# Minibinder design review: a Flavobacteriaceae response regulator receiver protein

The target is a response regulator receiver domain-containing protein from Flavobacteriaceae.

Target sequence: MLKSICIVDDSSIFLFTAEKMISFLNLAEEVITFKNGEEALTYFKNLKNNEQQFPDLTLLDINMPKMNGWEFLEALKELSIKALNIYIVSSSVDPTDIEKSNMYDVLNGYLYKPLSPEILREVIENCN

Starting binder: MSDAFEQVKKLLKDILKEFLENEDELEEIAEDLKKNPDEQFQYLKPFIKVLLEKMDGIEEDESNKEIKRKLRQVLEVLDEQ

All structures and binding outcomes here are computed predictions, not measurements.

## Helix 3 and its neighbours

Round 1 tries P46Q/F47K/L51E. The binder's Phe47 lies against the target's Phe16, Thr17, Lys20, Met21 and Phe24, flanked by Pro46 on Met21 and Leu51 on Phe24. The variant is far less likely to bind, by the model, and has no reliable pose. Placing charges on this largely nonpolar patch is probably costly.

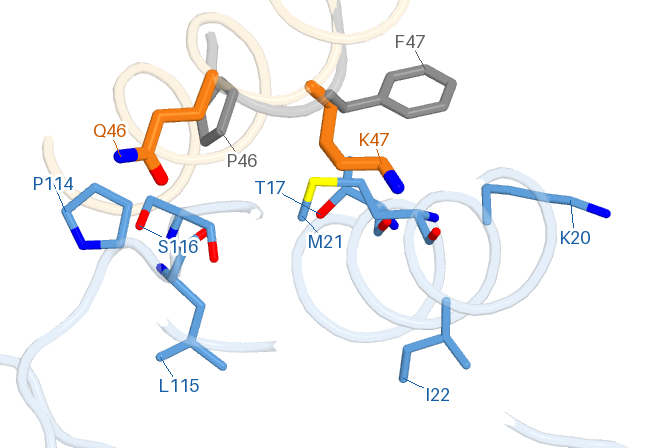
F47K and P46Q on the earlier pose near the target's Thr17, Lys20 and Met21, with old side chains gray, new ones orange and target residues blue. Throughout, dashed lines are the polar contacts of just the one model drawn; the text counts only contacts that most of the models share.

Round 2 makes L16I/Q42P/Y43F. The binder's Leu16 touches target Phe16, Gln42 grazes target Pro114, and Tyr43 covers target Ile13, Phe14, Lys113 and Pro114. A much weaker binder is expected, with no dependable placement. Proline may distort helix 3.

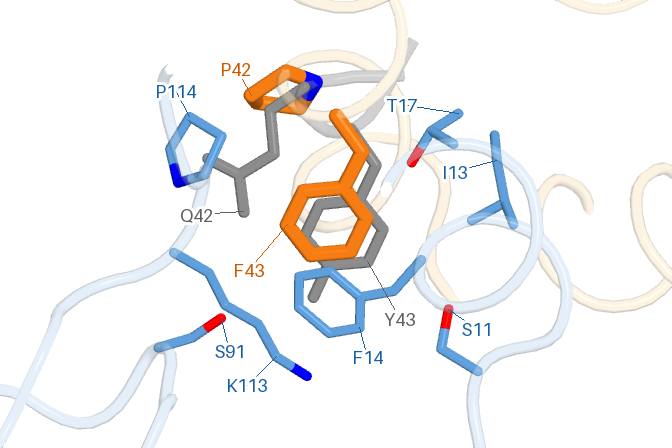
Y43F and Q42P beside the target's Phe14, Lys113 and Pro114.

In round 3, F19V/L44S/L51W replaces side chains resting on the target's Phe16 and Phe24, Ile13, and Phe24, respectively. Predicted binding is about unchanged. The binder's Val19 and Ser44 make little contact, while Trp51 spans target Phe16, Lys20 and Phe24, perhaps compensating.

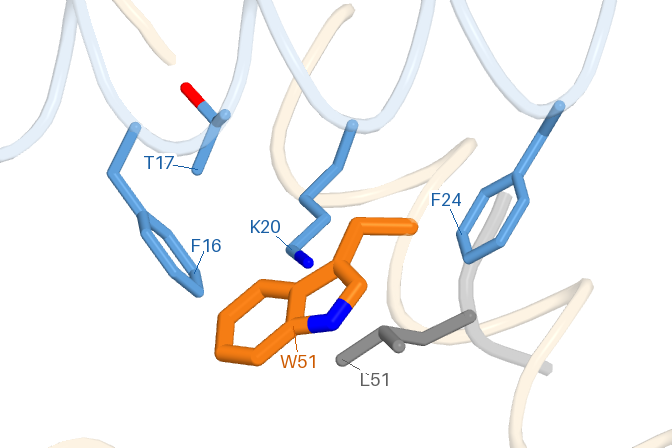
L51W near the target's Phe16, Lys20 and Phe24, with the old binder laid onto the new pose.

Round 4, I29L/L44N/F47Y, alters the binder's Phe47 and two residues touching target Ile13. The model finds binding far less likely and settles on no pose. Burying a new amide and hydroxyl may be the problem.

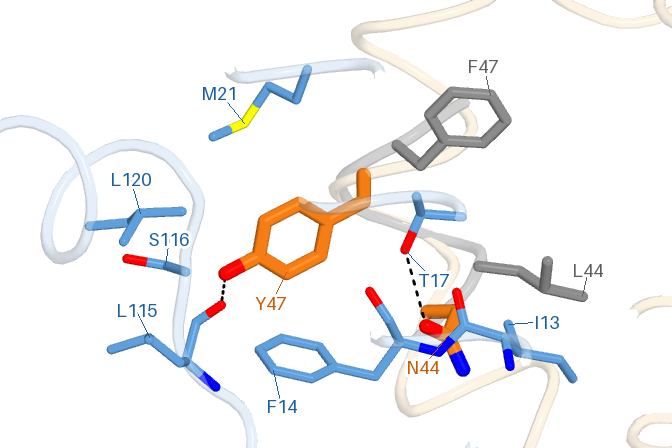
F47Y and L44N beside the target's Ile13, Thr17 and Met21.

## Helix 2 and the target's Ser12 to Phe24 stretch

Round 5 tests F19Y/D32E. The binder's Phe19 touches target Phe16 and Phe24, and Asp32 hydrogen-bonds to the target backbone at Ser12 and Ile13. The variant is expected to bind about as well as the start. Tyr19 trades its Phe16 contact for a backbone hydrogen bond with target Lys20, and Glu32 adds bonds to target Ser11 and Ser12. Exposed bonds like these may gain little over bonds to water.

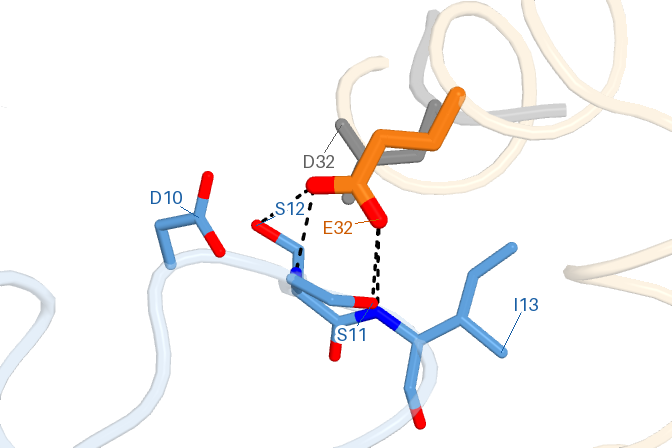
D32E near the target's Ser11, Ser12 and Ile13.

Round 6 applies I29K/D32E/K54L. Besides Asp32, it replaces the binder's Ile29, on target Ile13 and Phe16, and Lys54, which touches target Phe24 and bonds to its backbone. A weaker binder is expected. Lys29 and Leu54 still pack, but that bond disappears, as does the salt bridge from binder Glu28 to target Lys35. Either loss could contribute.

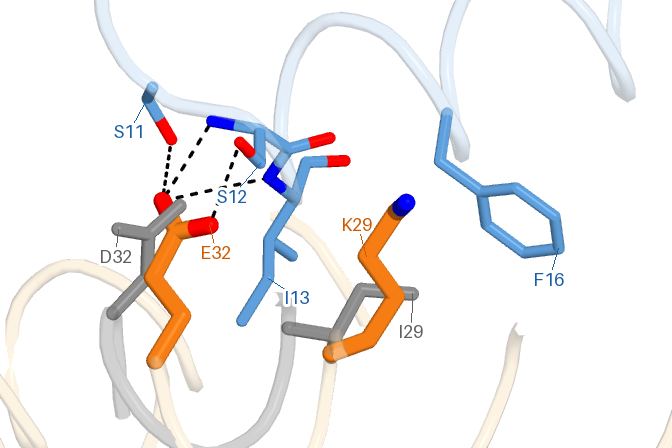
D32E and I29K beside the target's Ser12, Ile13 and Phe16.

Round 7, E28G/F47W/K54E, changes the binder's partner for target Lys35 and two residues touching target Phe24. By the model, binding is far less likely, and no clear pose emerges. Tryptophan may be too bulky, and glycine both removes the salt-bridging group and may loosen helix 2.

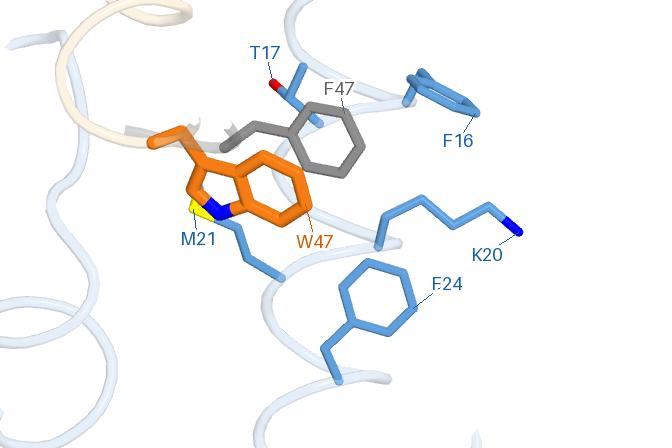
F47W laid onto the earlier pose, near the target's Phe16, Met21 and Phe24.

In round 8, I29L/L33I swaps isomers at two positions touching target Ile13. Expected binding stays about level. Both keep that contact and binder Leu29 also reaches target Ser12, suggesting that similar hydrophobic shapes are tolerated.

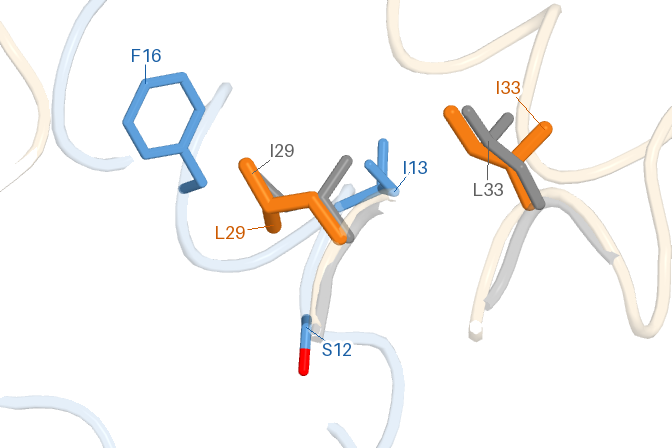
I29L and L33I against the target's Ser12, Ile13 and Phe16.

Round 9 makes D32S/F47A, shortening the aspartate at the target's Ser12 and Ile13 and removing the ring over its Met21. The variant is expected to be a far weaker binder and cannot be placed reliably. Alanine probably leaves the ring's space unfilled.

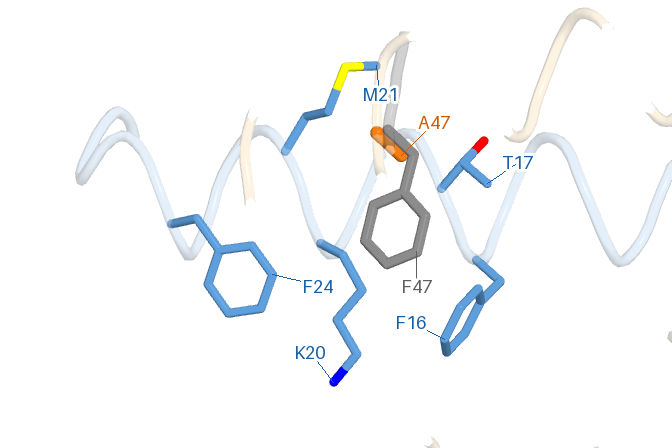
F47A near the target's Thr17, Lys20 and Met21.

## Around the target's Ile13 and Lys113 loop

Round 10 combines I29L/Y43N/K54H. The old residues touch, in order, the target's Ile13 and Phe16, its patch from Ile13 and Phe14 across to Lys113 and Pro114, and its Phe24. This design is far more likely to bind, by the model, and becomes the best design so far, carrying all three mutations forward.

The binder's Asn43 only brushes the target, Leu29 adds target Ser12, and His54 stays on Phe24. Meanwhile binder Glu39 forms a salt bridge with Lys113, and binder Asp32 bonds to target Ser11. Removing the bulky tyrosine may let these neighbours approach, although no mutation is isolated.

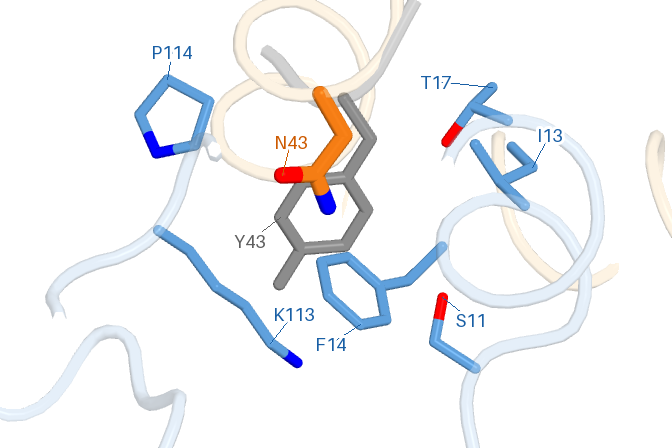
Y43N near the target's Phe14, Lys113 and Pro114.

Round 11 tries L29S/Q40F. The binder's Leu29 touches target Ser12, Ile13 and Phe16, while Gln40 touches Ile13 and bonds to target Ser11. A much weaker binder is expected. Phe40 keeps only the Ile13 contact, and neither Ser29 nor binder Leu16 reaches Phe16, so poorer packing there is a plausible cause.

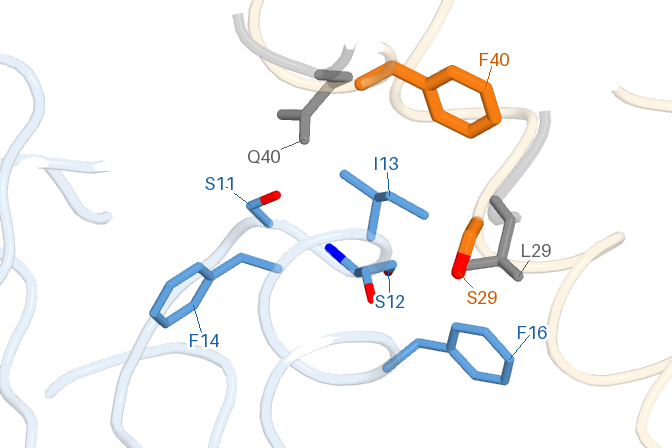
L29S and Q40F beside the target's Ser11, Ile13 and Phe16.

Round 12, L33T/E39D, shortens the leucine on target Ile13 and the glutamate paired with target Lys113. The model makes binding far less likely and offers no trustworthy pose. Threonine may cover Ile13 poorly, and aspartate may lack reach.

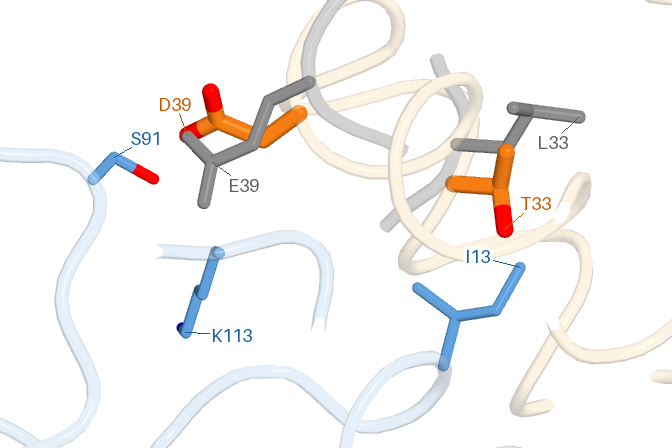
E39D and L33T near the target's Ile13, Ser91 and Lys113.

Round 13 introduces E28Q/N43W/F47D. The binder's Glu28 engages target Ser12 and Lys35, Asn43 makes only glancing contacts, and Phe47 covers target Phe16, Thr17, Lys20 and Met21. The result is expected to bind far more weakly, with its pose uncertain. A buried carboxylate at position 47 is a likely culprit.

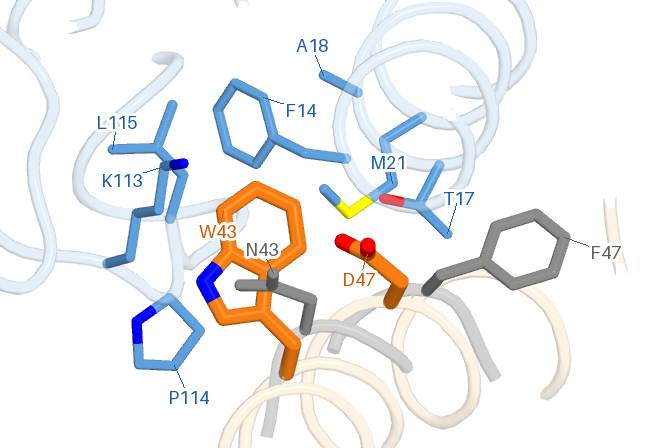
F47D and N43W laid onto the earlier pose, near the target's Phe14, Thr17 and Met21.

In round 14, P46Y/H54L replaces a proline now resting on target Pro114 and the histidine on target Phe24. Binding is less likely, by the model. Tyr46 spreads along the target from Pro114 to Pro117 and Leu54 keeps Phe24, but binder Val50 loses it. These contacts do not clearly explain the decline.

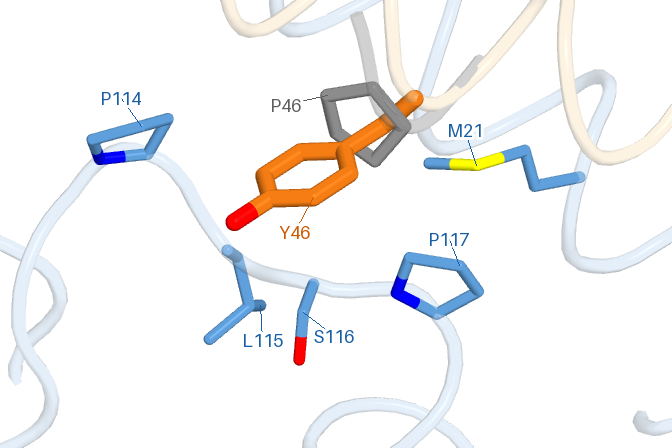
P46Y beside the target's Met21 and Pro114 to Pro117.

## Helix 1 and the start of helix 3

Round 15 pairs F19Y/Q40V, changing the ring on target Phe16 and Phe24 and the glutamine at target Ser11 and Ile13. A far stronger binder is expected, and both mutations join the best design so far.

The binder's Tyr19 keeps both aromatic contacts and adds a backbone hydrogen bond with target Lys20. Val40 stays on Ile13, while binder Glu39 takes over bonding to Ser11 and also touches Ile13. Since F19Y brought no gain alongside D32E in round 5, the benefit may depend on Val40 or the mutations already kept.

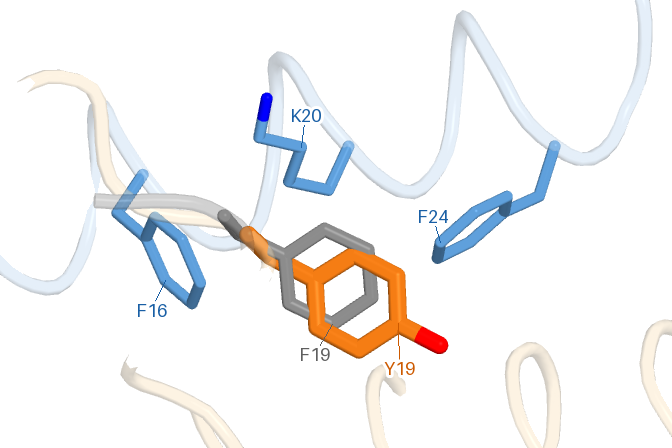
F19Y beside the target's Phe16, Lys20 and Phe24.

Round 16 tests E39R/Q42P/E76K. The binder's Glu39 engages target Ser11 and Ile13, Gln42 touches target Pro114, and Glu76 has no lasting contact. By the model, the variant is far less likely to bind. Arg39 pairs with target Asp10 but sits near the target's positive Lys113. Pro42 keeps its contact, Lys76 makes no steady one, and binder Tyr19 loses target Phe16 and Lys20. Repulsion and helix distortion may both matter.

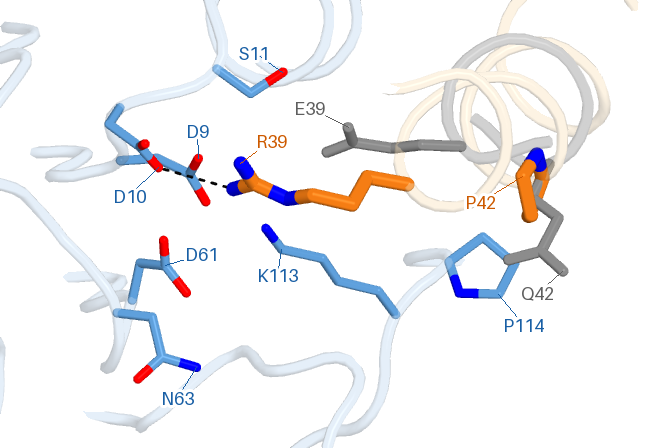
E39R and Q42P near the target's Asp10, Lys113 and Pro114.

Round 17 makes Y19F/E25I/N43S. The binder's Tyr19 meets target Phe16, Lys20 and Phe24, Glu25 skims Phe16, and Asn43 now rests on target Phe14. The expectation is a much weaker binder. Ile25 gains packing on target Ile13 and Phe16, but Phe19 disengages, Ser43 hardly touches, and binder Leu29 loses target Ser12 and Phe16. The new isoleucine may displace its neighbours.

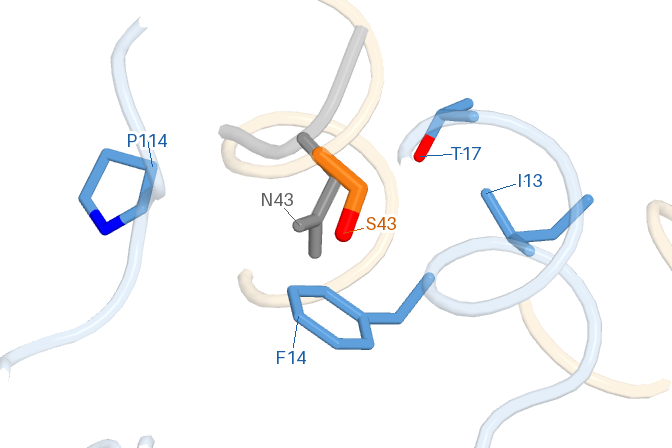
N43S near the target's Ile13, Phe14 and Thr17.

## The whole interface

The best design overall comes from round 15 and carries F19Y/I29L/Q40V/Y43N/K54H. Its interface is modelled with confidence, and it is expected to be a far stronger binder than the start.

Final binder: MSDAFEQVKKLLKDILKEYLENEDELEELAEDLKKNPDEVFQNLKPFIKVLLEHMDGIEEDESNKEIKRKLRQVLEVLDEQ

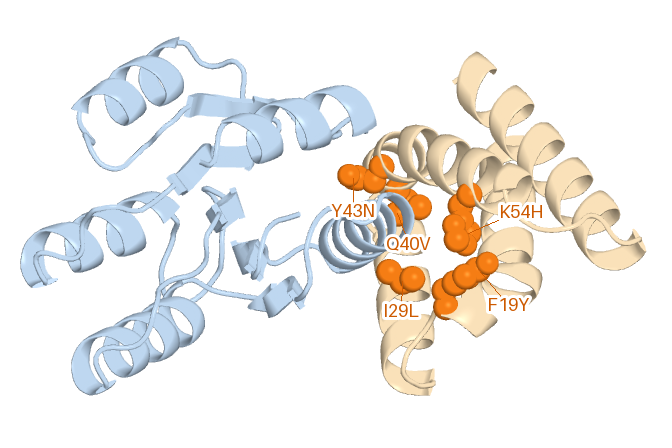
The final complex, with the target pale blue, the binder pale orange and side chains that differ from the start as orange spheres.

The predictions favor hydrophobic cover for the target's Ile13, Phe16, Met21 and Phe24. The binder's Phe47 appears central: every variant replacing it loses a reliable pose, though always alongside other mutations. Around it, the favored binder has aliphatic residues at 16, 20, 29, 33, 40, 44, 50 and 51, with Tyr19 and His54 on target Phe24.

At the polar edge, the predictions favor the binder's compact Asn43 and acidic Glu28, Asp32 and Glu39, the acids meeting the target's Lys35, its Ser12 and Ile13 backbone, and its Ser11, respectively. Judging from combined mutations, they disfavor lysine or serine at binder position 29, threonine at 33, arginine or aspartate at 39, proline at 42 and leucine at 54. Added contacts alone do not reliably improve predicted binding.